Shaping a minibinder against an Aurantimonas aggregata peptidase

A valine flanked by two glycines sat in a loop of this peptidase from Aurantimonas aggregata, offering a hydrophobic foothold near a leucine and two histidines. A helical minibinder of 68 residues was modelled against that site. Every structure and binding outcome here was computed, and nothing was measured.

Target: MVGADPDRVVATARSWRGTPYHDHASLKGVGCDCLGLARGIWREVVGPEPFPIPPYSRDWGETGPREVLAEGVRRMMPEITASEAGPGALVLFRMKPRAITKHVGILTGNDTFLHAYERLGVVEEPLAHAWRRRIAFAFLFPQR

Starting binder: MKELTKEQMKVVAEELKELYEQYKKKGGSSKEFEEAYKELKNMLDSGGANSKKVLKKLDKIEEILRKQ

Structure prediction before any mutation:
Amino acid sequence: MVGADPDRVVATARSWRGTPYHDHASLKGVGCDCLGLARGIWREVVGPEPFPIPPYSRDWGETGPREVLAEGVRRMMPEITASEAGPGALVLFRMKPRAITKHVGILTGNDTFLHAYERLGVVEEPLAHAWRRRIAFAFLFPQR
Amino acid sequence: MKELTKEQMKVVAEELKELYEQYKKKGGSSKEFEEAYKELKNMLDSGGANSKKVLKKLDKIEEILRKQ
């Protein structure tokens, strides 16, 4: 499966750097959360969002062991393995053992990623071992 | 207190304009939408708008529109 141009995805992701963190927002330079960052990149690279991801529910992360976010993303984006993920891939991190995945990042280099993190906003960080080992799911932004 | 800059307010205003156009395209008949829209527009017009309050209201407007 071939996805969108990785260089374009990375450039788009980097254009969001410095966007402040705000829950449920997705407006470049004004505010976004980690999913909102991915939504923004989608709009610029792929096109209009076809439907909410995940299904917008106030308790989407509280409904037991079900991977609501990963399932929602899987409906829209080709899935690849964590080992296949390179620059331009969207990744979901499992932040604690046995927790469902709720944190989203964009790989920007072989050893860097960009994400929206509370109190930091949109930042690009080294993909250190602590982050790399937490990648549970990976996806490609589709071609237009 | 984190207030939006003038540049950020312009971005929000453009987004609100787009949402209003989508609302009209869907028939434009929601009292809840009209009230939220008016409130956000007033916040932007008054200047010095708190970013958290503005983005929360914008999220509410988007939610209303999705349910239409």
């Amino acid at each position: 499966m071939v996805g969108a141009d990785p260089d374009r995805v990375v450039a788009t992701a980097r254009s969001w750097r410095g966007t402040p963190y705000h829950d449920h927002a997705s407006l470049k330079g004004v505010g976004c959360d980690c999913l909102g960052l991915a939504r923004g990149i989608w709009r610029e690279v792929v096109g209009p969002e076809p439907f909410p991801i995940p299904p917008y529910s106030r308790d989407w992360g509280e409904t037991g062991p079900r991977e609501v976010l990963a399932e929602g993303v899987r409906r829209m984006m080709p899935e690849i393995t964590a080992s296949e993920a390179g620059p331009g891939a969207l990744v979901l991190f499992r932040m604690k053992p046995r927790a469902i995945t709720k944190h989203v990042g964009i790989l920007t280099g072989n050893d860097t990623f960009l994400h929206a993190y509370e109190r930091l906003g949109v930042v690009e960080e080294p993909l250190a071992h602590a982050w790399r080992r937490r990648i549970a799911f990976a996806f490609l932004f589709p071609q237009r | 207190m984190k207030e939006l800059t003038k540049e950020q307010m312009k971005v929000v205003a453009e987004e609100l304009k787009e949402l209003y156009e989508q609302y009209k395209k869907k028939g434009g008949s929601s009292k809840e939408f009209e009230e939220a829209y008016k409130e956000l527009k007033n916040m932007l017009d008054s200047g010095g708008a708190n970013s958290k309050k503005v983005l929360k209201k914008l999220d509410k407007i988007e939610e209303i529109l999705r349910k239409q």

Initially, the binder's first helix laid Gln8, Val11 and Val12 against the target's Val30, with Gln8 also hydrogen bonding to the Gly29 backbone. The binder's Val11 and Glu15 met the target's Leu27, while Leu55, on the third helix, covered the target's His22, Ala25 and Val30. Each round altered the template, meaning the best binder so far.

Round one put tyrosine in place of Ser51 and glutamate in place of Lys52, and predicted binding improved. Both old residues had only grazed the target's His22. Tyr51 rested against His22 and Val30 and hydrogen bonded to the Val30 backbone, while Glu52 hydrogen bonded to His22. Either could have helped, and both entered the template.

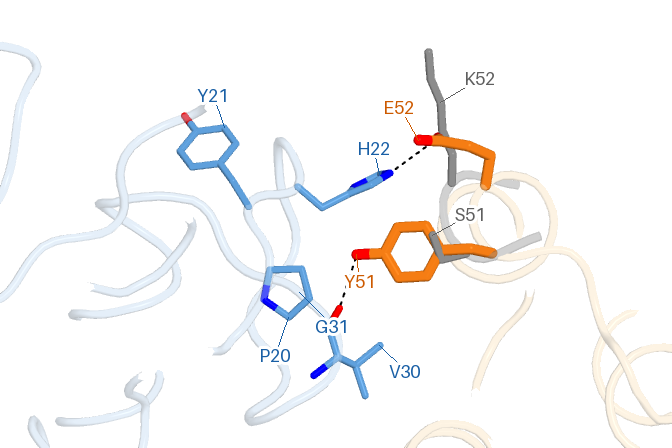
Tyrosine in place of Ser51 and glutamate in place of Lys52 near the target's His22 and Val30, with old side chains gray, new ones orange and target residues blue. Throughout, dashed lines are the polar contacts of just the one model drawn; the text follows the consensus of the predictions, so the two can differ.

With glutamine in place of Glu15, the calculations suggested better binding. Both side chains lay against the target's Leu27, so the benefit may have come from removing a charge beside a hydrophobic residue. Gln15 was kept.

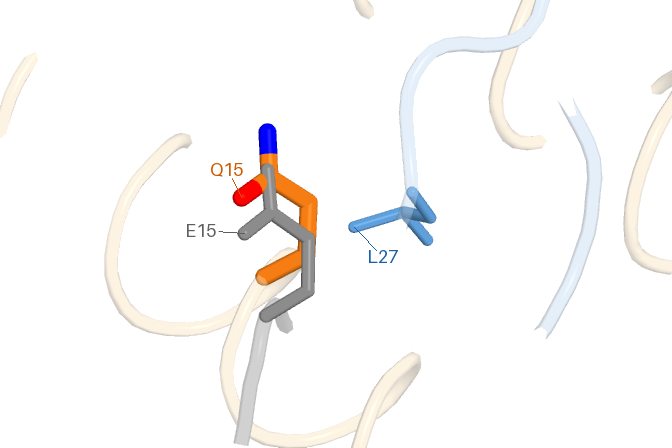
Glutamine in place of Glu15, beside the target's Leu27.

Isoleucine in place of Leu55 was flagged for a predicted loss of affinity. It reached the same target residues, His22 and Val30, so the contacts offered no explanation, though branching nearer the backbone may have fitted less well. Leu55 stayed.

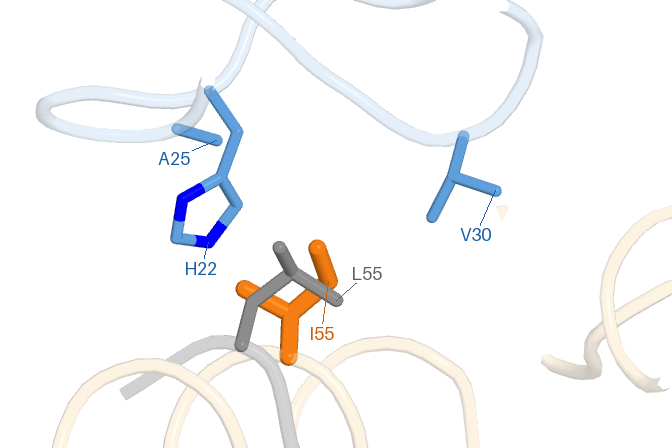
Isoleucine in place of Leu55, with the target's His22, Ala25 and Val30.

Aspartate in place of Gln8, together with leucine in place of Val11, seemed to strongly disfavor the modelled complex. No reliable pose emerged. Gln8 had bonded to the target's Gly29 backbone, and Val11 had nestled against Leu27 and Val30. A shorter, charged residue or a bulkier one could each have upset that fit. Both were dropped.

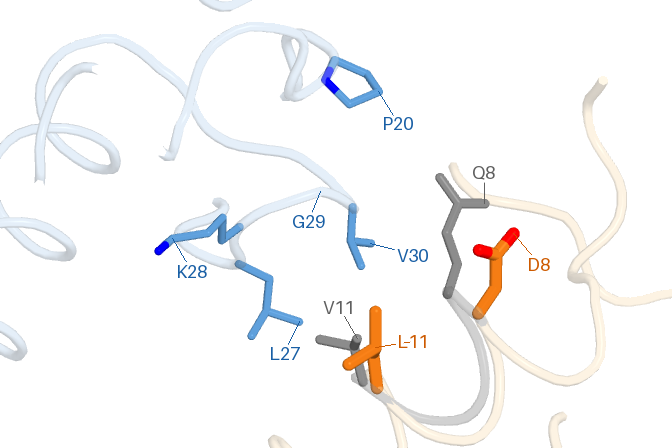
Aspartate in place of Gln8 and leucine in place of Val11, laid onto the template's pose by the target's Leu27, Gly29 and Val30.

After alanine in place of Glu62 and asparagine in place of Glu63, predicted binding deteriorated sharply. Glu62 had merely brushed the target's His24, and Glu63 and both replacements made no lasting contact. That left the loss unexplained, although removing two negative charges might have weakened attraction to target arginines. The glutamates stayed.

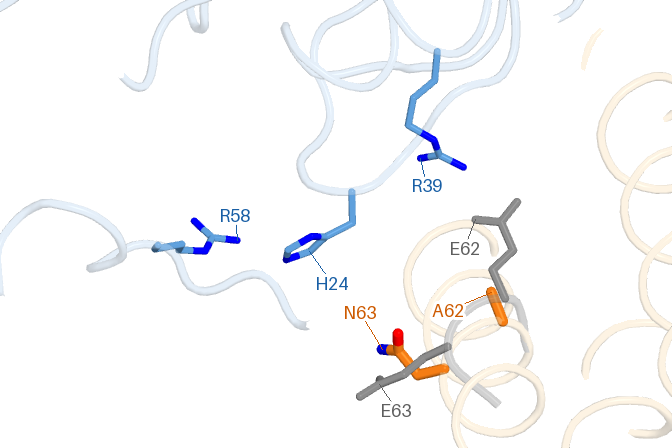
Alanine in place of Glu62 and asparagine in place of Glu63, with the target's His24, Arg39 and Arg58.

Modelling alanine in place of Asp59 suggested essentially unchanged binding. Aspartate had leaned on the target's His24 and alanine lost that contact, which apparently mattered little in this pose. The template kept Asp59.

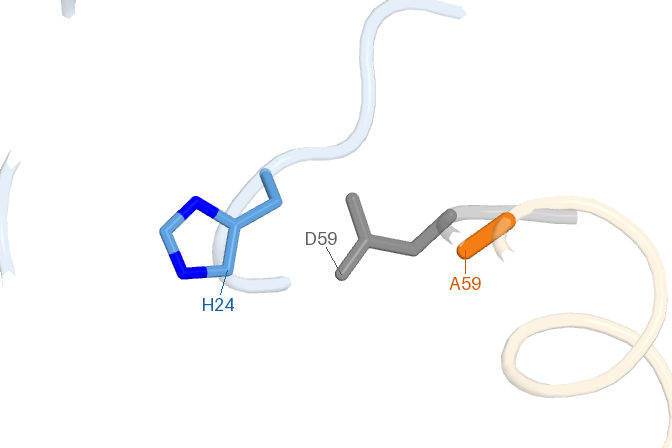
Alanine in place of Asp59, near the target's His24.

Histidine in place of Tyr51 raised a possible affinity loss in the predictions. It preserved the hydrogen bond to the target's Val30 backbone, but its smaller ring lay on Pro20 and His22 rather than His22 and Val30. The binder's Glu52 also lost its bond to His22, so the cost may have been partly indirect. Tyr51 remained.

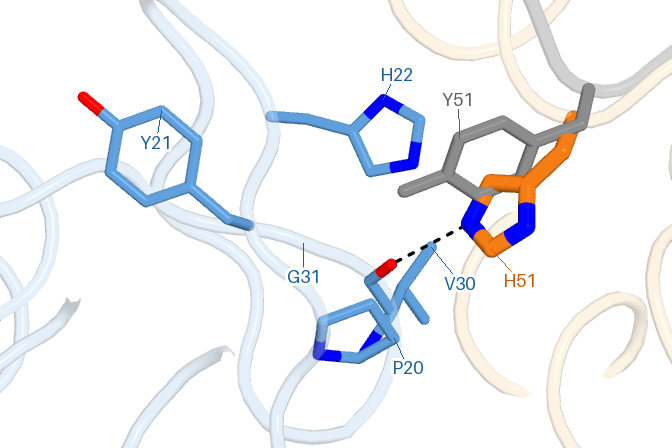
Histidine in place of Tyr51, with the target's Pro20, His22 and Val30.

Relative to the template, glycine in place of Val12 seemed to strongly favor the modelled complex. Valine had pressed on the target's Val30, whereas glycine just skimmed Leu27, Lys28 and Val30, and the binder shifted. Its Leu4 now reached Val30, and its Val11 left Leu27. Its Gln8 traded the Gly29 backbone bond for one to Gly18, and settled against Gly29 instead of Val30. Removing the side chain probably let the helix seat itself better against the loop. Gly12 joined the template.

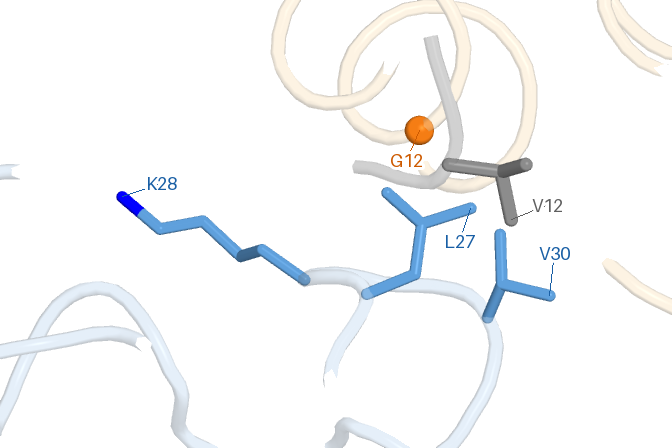
Glycine in place of Val12 by the target's Leu27, Lys28 and Val30, with the old binder laid onto the new pose.

Predicted binding remained comparable with methionine in place of Leu19. Leucine had rested on the target's Arg43, while the more flexible methionine lightly touched Ser26, Leu27 and Arg43, perhaps an even trade. Leu19 stayed.

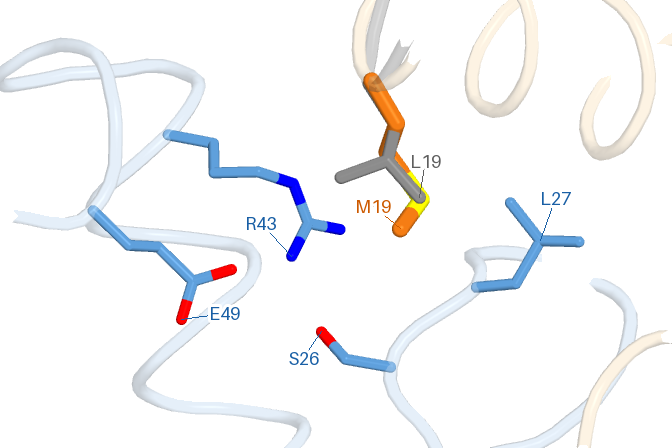
Methionine in place of Leu19, with the target's Ser26, Leu27 and Arg43.

For arginine in place of Leu4, the calculations suggested far poorer binding. Leucine had covered the target's Val30. Arginine hydrogen bonded to the target's Tyr21 and formed salt bridges with Asp23 and Glu118, but in a different pose, and those bonds evidently did not repay the lost fit. It was discarded.

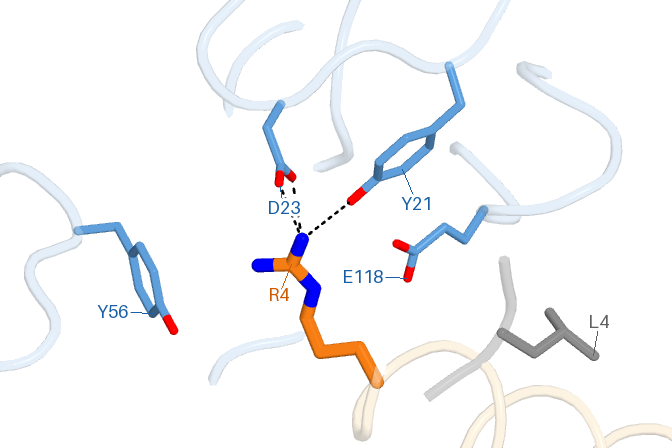
Arginine in place of Leu4 by the target's Tyr21, Asp23 and Glu118, with the old binder laid onto the new pose.

Glutamine in place of Lys10 and alanine in place of Arg66 registered as making little difference to predicted affinity. Neither residue at position 10 held a target contact, and position 66 swapped a glancing touch on the target's His24 for one on Pro52. Both looked peripheral, and neither substitution was kept.

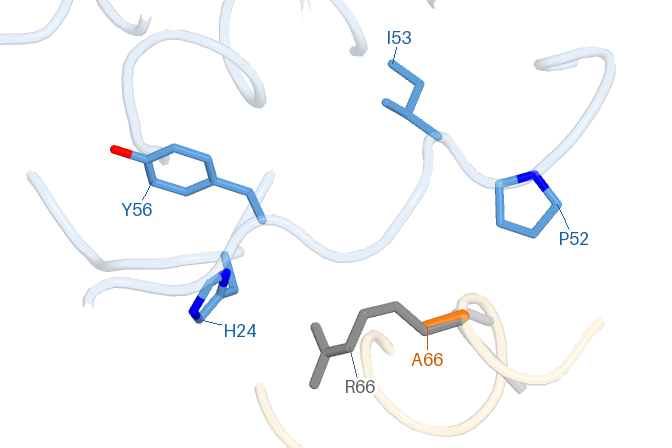
Alanine in place of Arg66, with the target's His24 and Pro52.

Isoleucine in place of Gln8 appeared to weigh heavily against the modelled complex. Its side chain could not supply glutamine's hydrogen bond to the target's Gly18 backbone, and the binder adopted another pose, with Ile8 against the target's Tyr117 and Trp131. That bond may have helped fix the helix's position. Gln8 stayed.

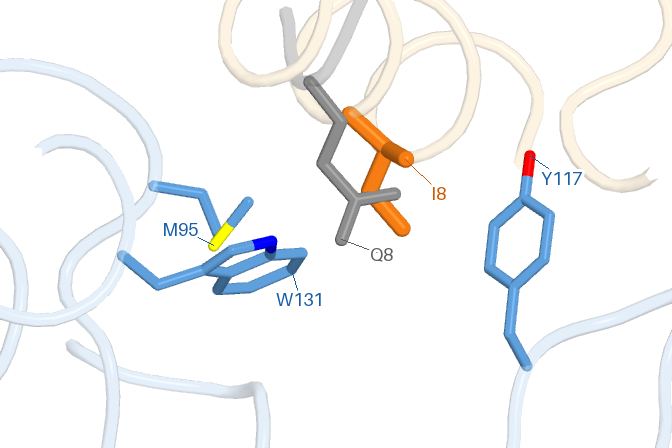
Isoleucine in place of Gln8 by the target's Tyr117 and Trp131, with the old binder laid onto the new pose.

With arginine in place of Gln15, predicted binding fell steeply. Glutamine had lain against the target's Lys28. Arginine met Leu27 and Arg43 and formed a salt bridge with Glu49, but brought its charge close to Arg39 and Arg43, probably at a cost. The binder's Leu4 left Val30, while its Gln8 and Val11 slid back to their earlier contacts. Gln15 was retained, having outdone both an acidic and a basic residue.

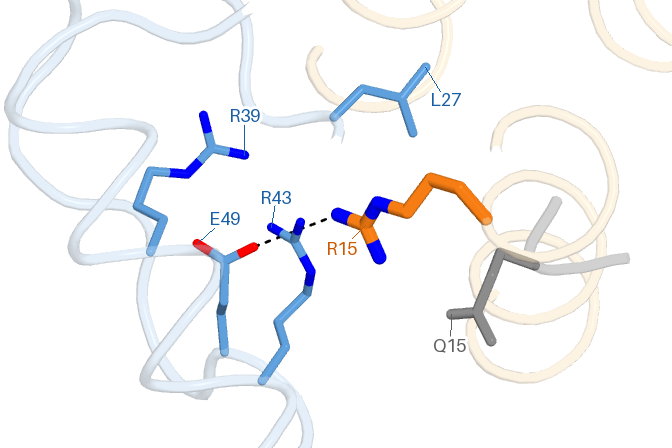
Arginine in place of Gln15 by the target's Leu27, Arg39, Arg43 and Glu49, with the old binder laid onto the new pose.

Modelling aspartate in place of Gly12 with isoleucine in place of Gln22 pointed to much poorer binding. The binder found no dependable pose. Aspartate may have crowded the target loop that glycine had skimmed, while isoleucine could not reproduce Gln22's hydrogen bond to the target's Arg43 backbone. The effects could not be separated, and neither substitution was kept.

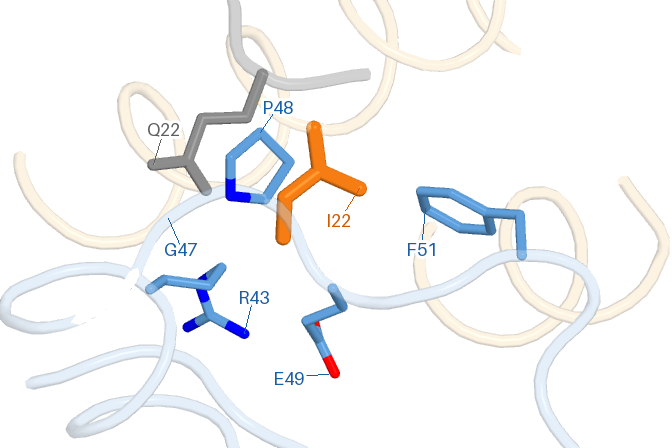
Isoleucine in place of Gln22, laid onto the template's pose by the target's Arg43 and Pro48.

Arginine in place of Lys25 came out as roughly neutral for predicted affinity. Lysine had no consistent contact, and arginine kept the charge while only grazing the target's Pro48. The template was unchanged.

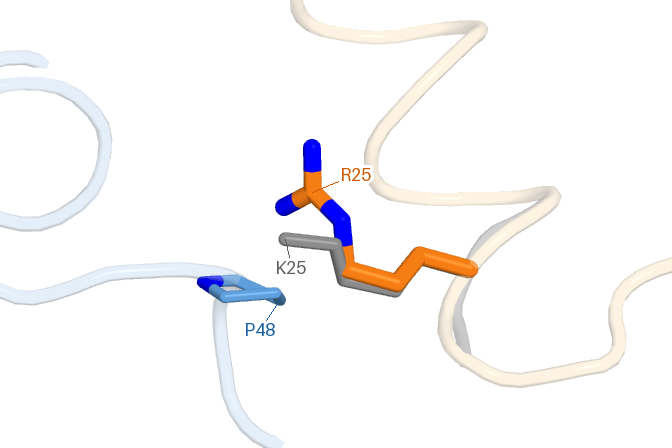
Arginine in place of Lys25, near the target's Pro48.

Against the template, threonine in place of Leu58 seemed to strongly disfavor the modelled complex. No trustworthy pose was found. Leucine had sat against the target's Ala25 and Leu27, a hydrophobic patch that the shorter, more polar threonine probably could not cover. Leu58 stayed.

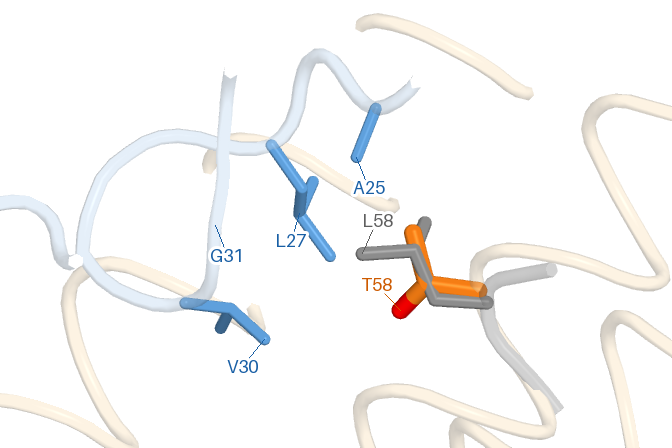
Threonine in place of Leu58, laid onto the template's pose by the target's Ala25 and Leu27.

Predicted binding held about level with glutamine in place of Glu63, which was not adopted. Neither residue engaged the target. This hinted that the earlier paired loss owed more to Glu62, although both the replacement and the template differed here.

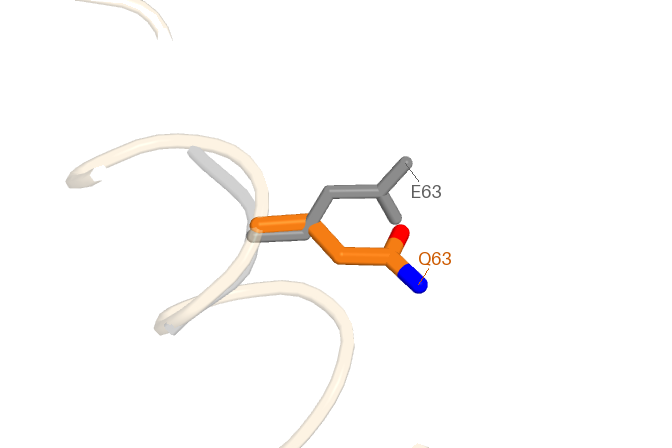
Glutamine in place of Glu63, with no target residue close enough to draw.

With leucine in place of Gln8 and glutamine in place of Val11, the calculations suggested far weaker binding. There was no credible pose. Leucine could not make Gln8's bond to the target's Gly18 backbone, and Val11's contact with Lys28 may also have suffered. Blame could not be divided, and both were dropped.

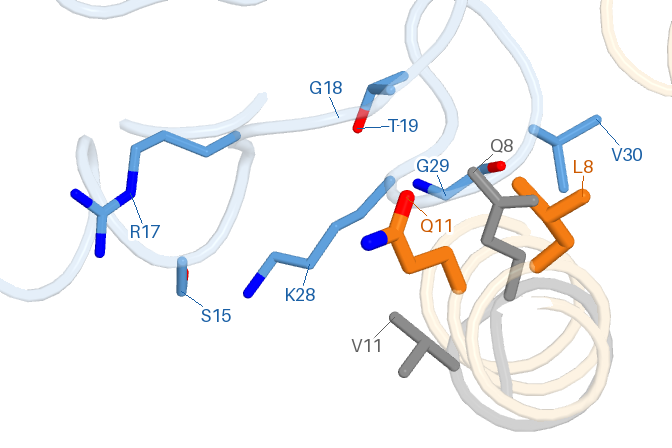
Leucine in place of Gln8 and glutamine in place of Val11, laid onto the template's pose by the target's Gly18, Lys28 and Gly29.

Serine in place of Tyr51 registered as leaving predicted affinity about the same. It gave up tyrosine's contacts with the target's Pro20 and Val30, including the backbone bond. Elsewhere, though, the binder's Leu4 reached Pro20, its Leu55 reached Val30, and Gly12 made a backbone-to-backbone hydrogen bond with the target's Lys28. These gains may have compensated. Tyr51 stayed, but looked dispensable in this pose.

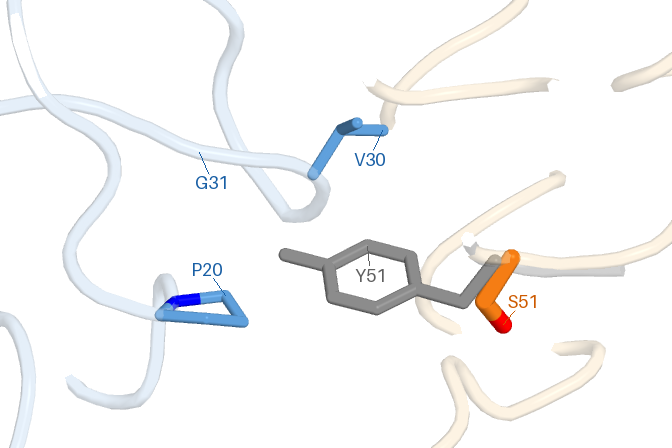
Serine in place of Tyr51, with the target's Pro20, Val30 and Gly31.

The best design overall carried Gly12, Gln15, Tyr51 and Glu52. It was predicted to bind far better than the starting binder, with a confidently modelled interface.

Final binder: MKELTKEQMKVGAEQLKELYEQYKKKGGSSKEFEEAYKELKNMLDSGGANYEKVLKKLDKIEEILRKQ

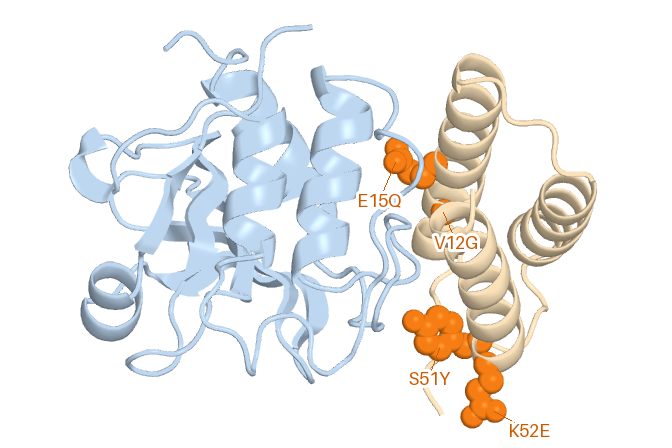
The final complex, with the target pale blue, the binder pale orange and side chains that differ from the start as orange spheres.

On the binder's first helix and the loop before it, the predictions favored hydrophobic Leu4 on the target's Val30, Gln8 bonding to the Gly18 backbone, room-making glycine at position 12 and neutral glutamine at 15 against Lys28. The binder's Val11 also met Lys28, and its Gln22 bonded to the Arg43 backbone, though both were changed only in pairs. Its Leu16 on the target's Leu27, and Lys26 on Pro48 and Phe51, went untested.

On the third helix, they favored leucines at 55 and 58, over the target's His22, Ala25 and Leu27. The binder's Glu62 looked worth keeping, since it ended up in a salt bridge with the target's Arg39 and bonded to the Ser26 backbone. Its Asp59 finally bonded to the target's His22, but had been tested only in the earlier pose. Binder positions 10, 19, 25, 63 and 66 tolerated some change, and 51 accepted tyrosine or serine in the later pose.

The predictions argued against arginine at binder positions 4 and 15, losing Gln8, restoring bulk at 12, and β-branched residues at 55 or 58. Above all, they favored a close, uncrowded fit along the target's Leu27 to Val30 loop, which new salt bridges did not replace.